# Fitting a minibinder to a bacterial SMI1/KNR4 family protein

A phenylalanine on one helix of this bacterial SMI1/KNR4 family protein offered an aromatic face to an 81-residue minibinder. No binder described here was made or assayed; structures and outcomes alike were computed.

Target sequence, possibly a single domain: MLSLKNGFYAFESALHVFPYKSAEGFMDITLWNASSTWKAFYKDDNLPFFFAEDVFGFQFGVKDGEVVSFDPETGESTFFSKSIESWAEKILNDYNLHTGYKLAHDWQLLNGHLSEGKRLVPIQPFVLGGAFDLANLKGQYAVDAMRFRASLANQIKGLEDGTTVKLKVS

Starting binder: VPEVNLPNEFFDEDFAESMPNLDFSSDDGEVVYREYRDGRLHFDVILKLPRPEDIEGIDPADLEGLSPAERVRAAREARLR

Predicted complex (target, then binder):
């Protein structure tokens, strides 16, 4: 995969595949997976190795030889495919679902190009009931978003459905 | 009431421009404090963690026993597919 193309964006920025060794100022796959970039914020020693992300910042990673999808708001991984090849096939078979293409397209028609290094992050987190809709999406830098989401995930883990919480943003 | 403390550096200058319209003003949340100071937004929201019946477009029975992440994936699928 990387030997044929070293990092790319596809589907109007909806899919981002991280490069191996990027030009200065760009995030490469080694830096993205370095503990201090954002992974340490999840306090989980067993996170996958991440190679791509959809427009909402869900990560695609490799764990135990398989591809998983990682939900940044919960820190949970879900099986996606058996291999990188089948991952690519699955993306192509339903790219709107798996990348968020239509929302990425429509957002950029209204707001201009989504800048390199940014993803469409919900104002109200999806895990807290935020909708997959234009009104709930804002462009934010991917590293900042992952760090914020890790803090959210850590603090809501284990809370029961229907629990009233006070979100303090300061 | 449990407090979830989130850093405000996520809410940058571009987000601050939308401050007058920022709220979780649906039935799902209530902004109970808002202050802009030192170039950053500070705010508090009272909300309930979603139950299966709170998730639009999906039969609550289909969400029973699913993790929060699995429920988000179901909501995504219902909306995007």
């Amino acid at each position: 995969m990387l030997s044929l193309k070293n990092g790319f964006y596809a589907f109007e920025s909806a899919l981002h595949v991280f490069p191996y060794k990027s030009a200065e100022g760009f995030m490469d796959i080694t830096l993205w997976n370095a503990s201090s970039t954002w992974k340490a914020f999840y306090k989980d020693d067993n996170l996958p190795f991440f190679f791509a992300e959809d427009v909402f910042g869900f990560q695609f990673g490799v764990k135990d030889g398989e591809v998983v999808s990682f939900d940044p708001e919960t820190g949970e991984s879900t099986f996606f495919s058996k291999s990188i090849e089948s991952w690519a096939e699955k993306i192509l078979n339903d790219y709107n679902l798996h990348t968020g293409y239509k929302l990425a397209h429509d957002w950029q028609l209204l707001n201009g190009h989504l800048s390199e290094g940014k993803r469409l992050v919900p104002i109200q987190p999806f895990v807290l009931g935020g909708a997959f809709d234009l009104a709930n999406l804002k462009g934010q830098y991917a590293v900042d978003a992952m760090r914020f989401r890790a803090s959210l995930a850590n603090q809501i883990k284990g809370l029961e459905d229907g629990t009233t919480v006070k979100l303090k943003v300061s | 009431v449990p407090e979830v403390n989130l850093p405000n550096e996520f809410f940058d200058e571009d987000f601050a421009e939308s401050m007058p319209n920022l709220d979780f003003s649906s039935d799902d949340g209530e902004v109970v404090y808002r202050e802009y100071r030192d170039g950053r937004l500070h705010f508090d929201v009272i909300l309930k963690l979603p139950r299966p019946e709170d998730i639009e477009g999906i039969d609550p029975a289909d969400l029973e026993g699913l993790s929060p992440a699995e429920r988000v994936r179901a909501a995504r699928e219902a909306r995007l597919r």

That phenylalanine, Phe148, met the binder's first strand and the following loop. The binder's first and third strands paired with the target's C-terminal strand, while its second helix covered target Phe56, Leu97 and Phe132. Below, replaced residues belong to the binder and their contact partners to the target. The starting design was the initial running best.

## 1. Val4Ile + Asp44Glu

Val4, in the first strand, touched Gln155 and Leu167; Asp44, in the third, formed salt bridges with Lys166 and Lys168. The predicted consequence was preserved binding. Ile4 also reached Ile156 and Val165, and Glu44 kept both bridges. Similar chemistry apparently served equally well, and neither replacement was kept.

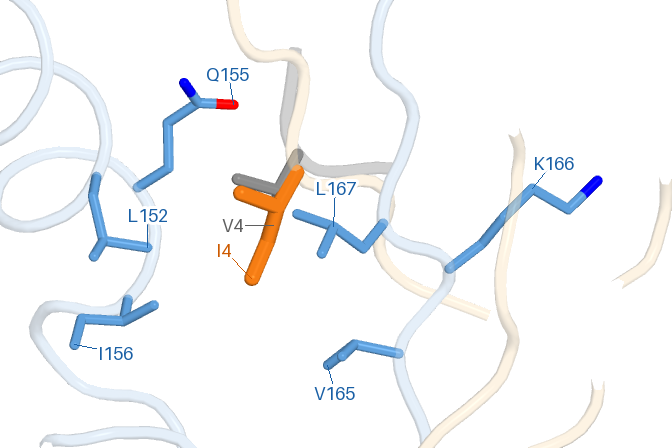
Val4Ile near target Gln155, Ile156 and Leu167, with the old side chain gray, the new one orange and target residues blue. Each close-up shows one of several predicted models, with close polar atoms joined by dashes; the text follows the consensus of the predictions, so the two can differ.

## 2. Val45Leu + Pro50Trp

Val45 paired through its backbone with Leu167, and loop residue Pro50 rested against Val127 and Leu128. Against the running best, the variant was computed to be worse, and it was dropped. Trp50 gained a backbone hydrogen bond to Val127 but left Leu128. Although Leu45 packed against Leu167, binder residues 47 to 49 lost packing, suggesting a disturbed third strand.

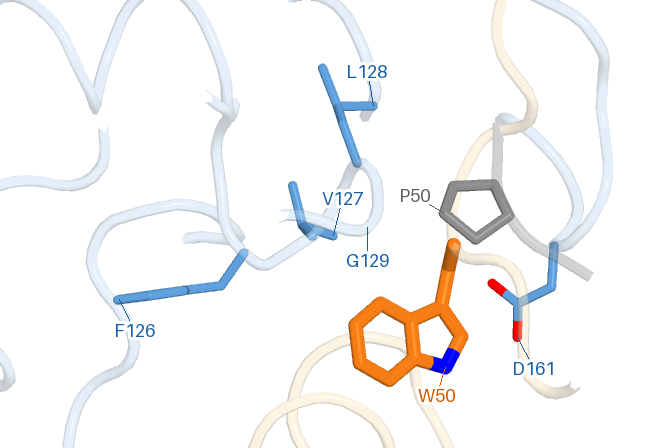
Pro50Trp beside target Val127 and Leu128.

## 3. Val45Ile + Leu49Ile + Pro68Asn

Val45 paired with Leu167, third-strand Leu49 touched Leu159, Thr163 and Val165, and Pro68 in the second helix grazed Thr74, Glu76 and Val127. After these replacements, the modelled binder held on about as tightly as the running best. Ile45 met Leu167, Ile49 lay against Leu159 and Asp161, and Asn68 against Val127. Gains and losses seemingly balanced, and the starting design stayed.

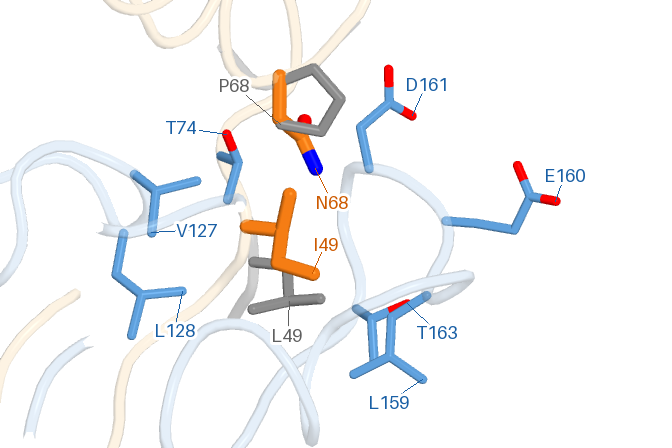
Leu49Ile and Pro68Asn with target Val127, Leu159 and Asp161.

## 4. Val45Ile + Arg73Ala

Val45 again offered its backbone to Leu167, while Arg73, in the second helix, hydrogen-bonded to Ser69 and Thr78. With both replaced, predicted engagement was preserved. Ile45 maintained the pairing, but Ala73 had no lasting partner, so the arginine's bonds probably added little. The variant was set aside.

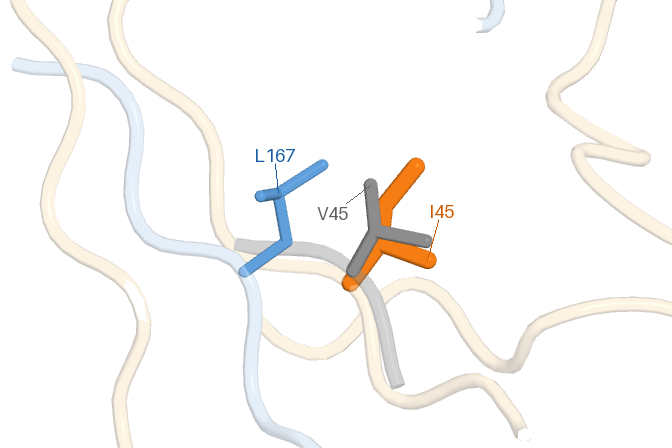
Val45Ile next to target Leu167.

## 5. Arg73Glu + Arg79Lys

Arg73 bonded to Ser69 and Thr78; along the same helix, Arg79 packed against Phe132, bonded to its backbone and bridged to Asp133. The change had no net effect on computed binding and was not adopted. Glu73 lost steady contact, and Lys79 retained only the Phe132 packing. These polar links may have barely repaid the cost of displacing water.

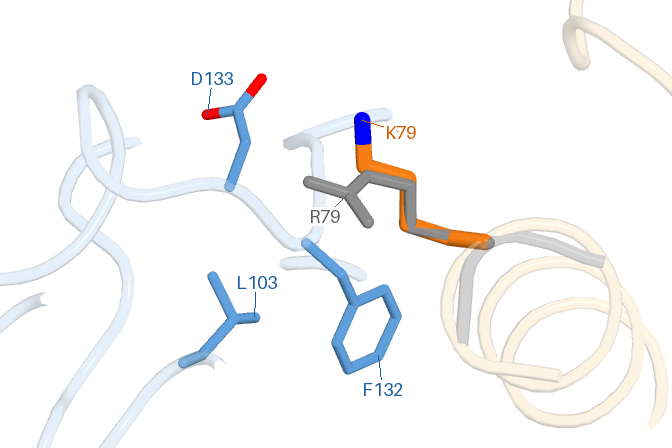
Arg79Lys near target Phe132 and Asp133.

## 6. Asp28Ser + Leu41Ile

Loop residue Asp28 had no regular partner, and third-strand Leu41 only brushed Val169. Following the replacements, the target was predicted to be bound as well as before. Ser28 grazed Gln124 and Ile41 still brushed Val169. Both seemed too peripheral to matter, and neither was retained.

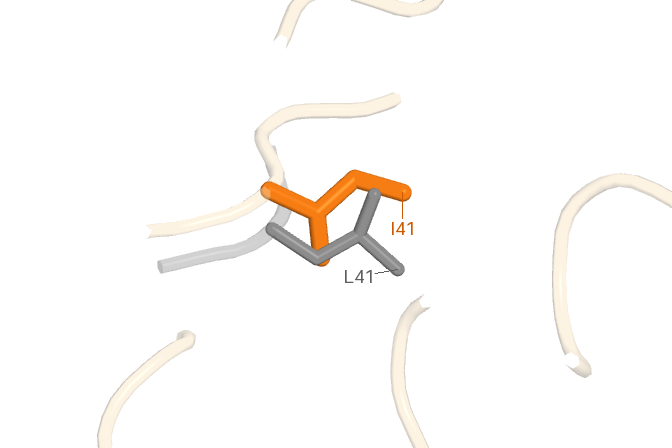
Leu41Ile, with no target residue close enough to be drawn.

## 7. Pro68Ala + Glu77Leu

In the second helix, Pro68 skimmed Thr74, Glu76 and Val127, and Glu77 leaned on Leu97. The expected consequence was unchanged binding. Ala68 and Leu77 had the same partners, so the greasier side chain at 77 apparently found nothing more to grip. The starting design remained the running best.

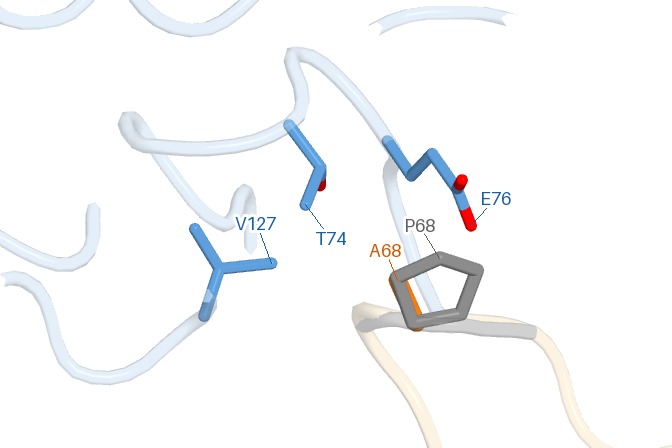
Pro68Ala near target Thr74, Glu76 and Val127.

## 8. Phe10Trp + Leu49Ile + Pro68Asn

Loop residue Phe10 touched Val121, Gln140, Ala145 and Phe148; Leu49 lay on Leu159, Thr163 and Val165; Pro68 made only glancing contacts. The variant was computed to be better and became the running best. Trp10 kept Phe148 and reached Phe41, Arg147 and Ser151, while Ile49 and Asn68 repeated their step 3 contacts. That earlier neutral result hinted that the broad indole ring suited this aromatic patch, although step 3 also contained Val45Ile and did not isolate the effect.

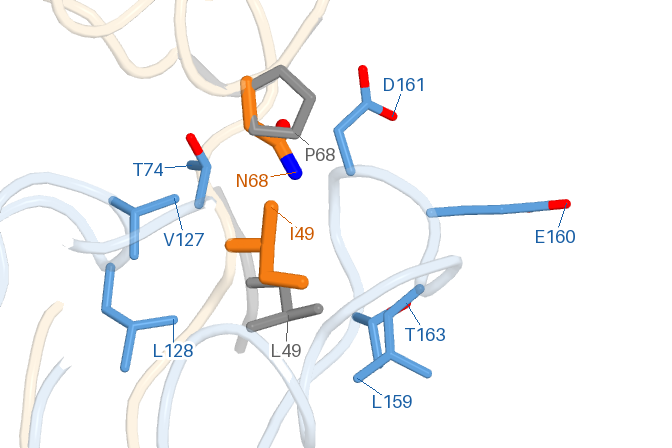
Leu49Ile and Pro68Asn among target Val127, Leu159, Asp161 and Thr163.

## 9. Trp10Gln + Ile46Asp + Leu47His

Trp10 covered the Phe148 patch. In the third strand, Ile46 touched Lys166, and Leu47 touched Gln124, Leu128 and Leu167. After these replacements, the modelled binder held on more loosely, and they were discarded. Asp46 bridged to Lys166 and His47 bonded to Gln124, but Gln10 lost steady contact. The new polar links probably could not repay the lost hydrophobic burial.

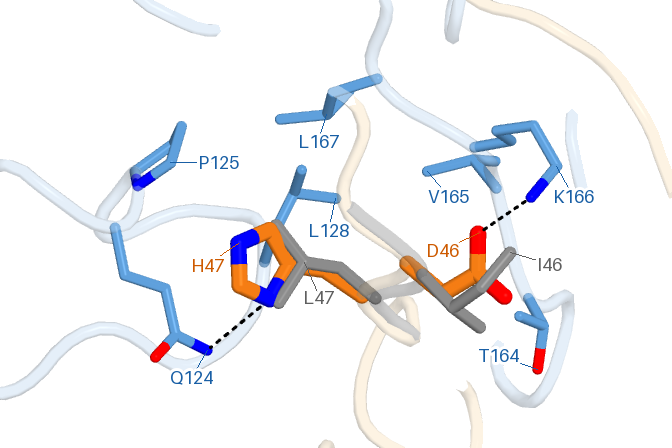
Leu47His and Ile46Asp near target Gln124, Leu128 and Lys166.

## 10. Asn8Leu + Asp44Glu

Loop residue Asn8 touched Ser170 and paired with its backbone; Asp44 now bridged only to Lys168. With both replaced, predicted engagement was enhanced, and the pair was carried forward. Leu8 kept the backbone bond and added packing against Val169, while Glu44 bridged to Lys166 instead. Since Asp44Glu had appeared in a neutral variant, the nonpolar contact was a plausible but unproven explanation.

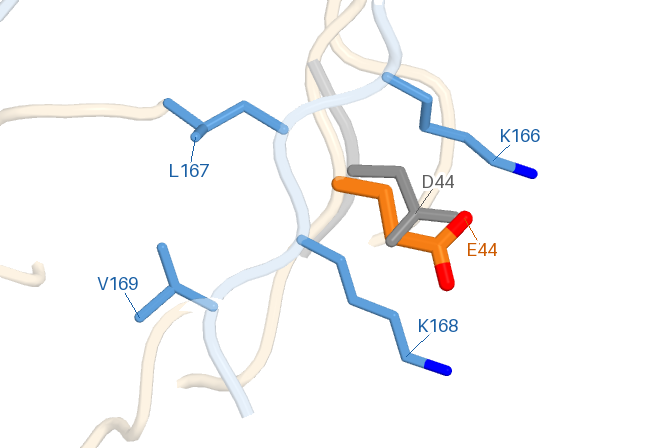
Asp44Glu beside target Lys166 and Lys168.

## 11. Ile49Tyr + Arg51Ser

Ile49 touched Leu159 and Asp161, and Arg51, in the next loop, lay along Asp161 and Gly162. What followed for computed binding was impairment, so the pair was dropped. Tyr49 spread over Leu128, Leu159, Glu160 and Thr163, and Ser51 bonded to the Gly162 backbone. The ring may have fitted poorly, or a positive charge near Asp161 may have been missed.

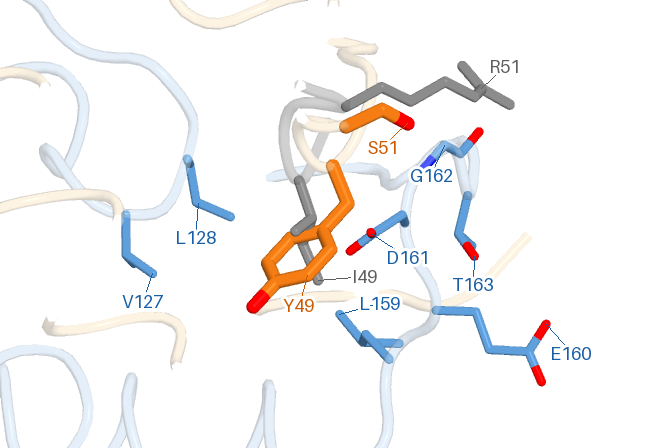
Ile49Tyr and Arg51Ser near target Leu159, Glu160, Asp161 and Gly162.

## 12. Trp10Glu + Phe15Gln

Trp10 lay against Phe41, Arg147 and Phe148; Phe15, in the first helix, touched Val121, Pro122, Lys138, Gln140 and Phe148. Following the replacements, the target was predicted to be bound far worse, and neither was kept. Glu10 merely grazed Gln140 and Asp144, and Gln15 shifted to Gly139. Removing both rings likely uncovered the hydrophobic patch, while placing an acid near Asp144.

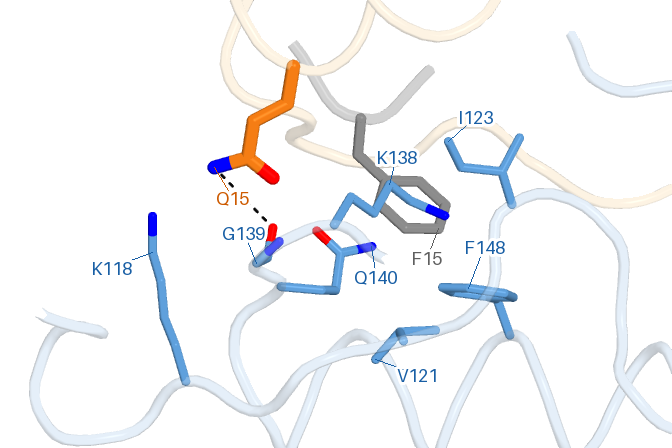
Phe15Gln with target Val121, Lys138, Gly139 and Phe148.

## 13. Phe11Ile + Ile46Leu

Loop residue Phe11 touched Phe148 and Val169, and Ile46 rested on Lys166. The predicted consequence was strengthened binding, making this the running best. Ile11 kept only Phe148, Leu46 added Thr164, and binder Leu6 gained contact with Phe148. A smaller residue at 11 perhaps let its neighbours settle, but the contacts did not clearly explain the gain.

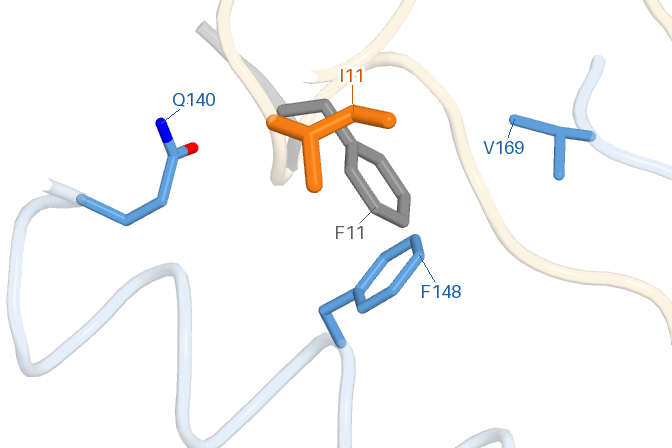
Phe11Ile near target Phe148 and Val169.

## 14. Leu22Val + Pro50Gln

In separate loops, Leu22 touched Ile123 and Gln124, and Pro50 touched Leu128. Against the running best, the variant was computed to be far worse and was discarded. Val22 lost Gln124, and Gln50, like Trp50 earlier, gave up Leu128 and formed a backbone bond with Val127. Proline's rigid ring may have shaped this loop, though it was never replaced alone.

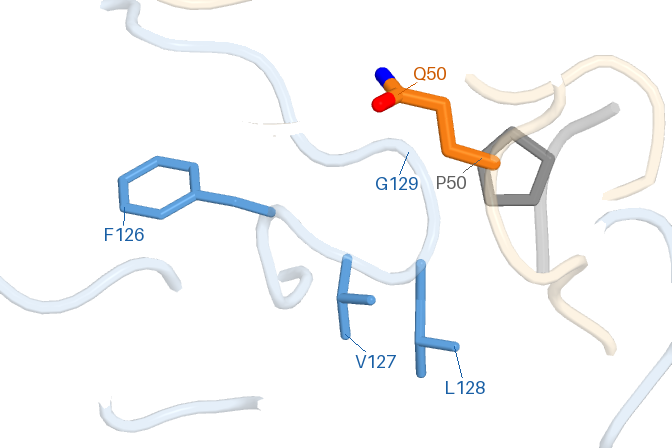
Pro50Gln beside target Val127 and Leu128.

## 15. Val45Ile + Lys48Leu + Leu80Tyr

Third-strand Val45 and Lys48 touched Leu167 and Gly162 respectively, while Leu80, in the second helix, sat against Phe56, Leu97 and Leu103. After these replacements, the modelled binder held on about as tightly as before. Ile45 kept only its backbone pairing, and Leu48 still met Gly162. Tyr80 traded Phe56 and Leu103 for packing on Asn96 and Gly100 and a bond to the Gly100 backbone. The exchange seemed even, and nothing was carried forward.

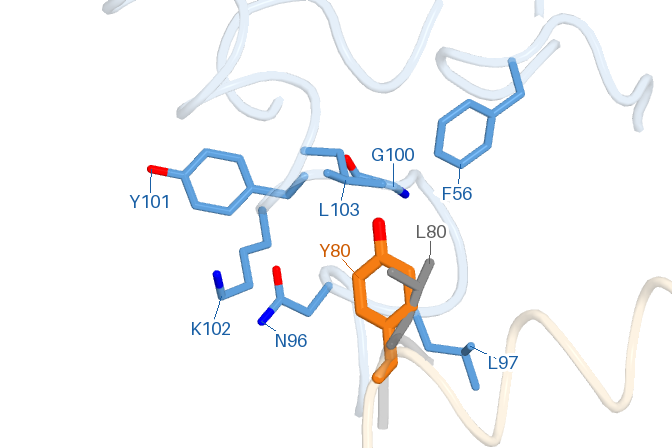
Leu80Tyr among target Phe56, Leu97, Gly100 and Leu103.

## 16. Glu44Asp + Ile49Leu

Glu44 bridged to Lys166, and Ile49 touched Leu159 and Asp161. With both starting residues restored, predicted engagement was preserved. Asp44 bridged to Lys168, and Leu49 packed against Leu128 and Leu159. Either acid and either aliphatic isomer apparently sufficed, so the running best stood.

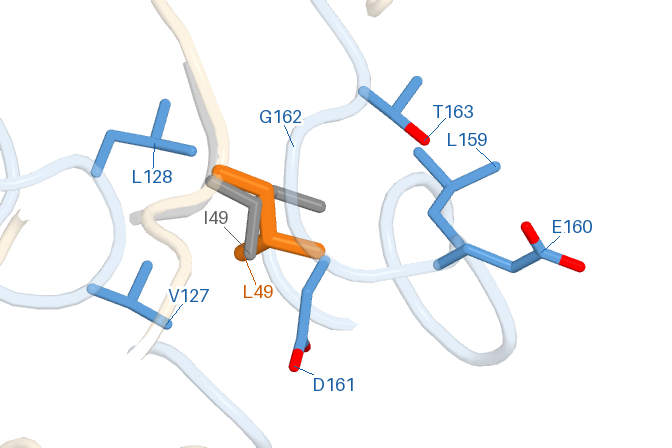
Ile49Leu near target Leu128, Leu159 and Asp161.

## What the target wanted

The best design came from step 13 and carried Asn8Leu + Phe10Trp + Phe11Ile + Asp44Glu + Ile46Leu + Leu49Ile + Pro68Asn. It was predicted to bind far better than the start, through a confidently modelled interface.

Final binder: VPEVNLPLEWIDEDFAESMPNLDFSSDDGEVVYREYRDGRLHFEVLLKIPRPEDIEGIDPADLEGLSNAERVRAAREARLR

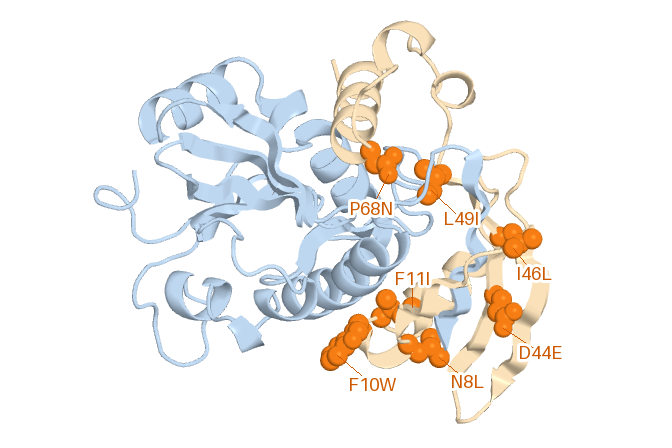
The final complex, with the target pale blue, the binder pale orange and the side chains that differ from the start as orange spheres.

The predictions favored nonpolar cover for target Phe148 and its surroundings: tryptophan at binder position 10, phenylalanine at 15 and isoleucine at 11. Along the target's C-terminal strand, they favored backbone pairing supported by leucine at 8, 46 and 47, either acid at 44, and leucine or isoleucine at 49. Binder Arg76 contacted target Asp54, Phe56 and Phe132 in both the first and final designs but was never varied, whereas binder positions 68, 73, 77, 79 and 80 tolerated the changes tried.

Because replacements came in groups, the warnings applied to combinations. The predictions disfavored variants with polar residues at 10 and 15 or at 10, 46 and 47, tyrosine at 49 with serine at 51, or the loss of Pro50, which once accompanied a shortened Leu22. New hydrogen bonds and salt bridges did not rescue predicted binding in those variants.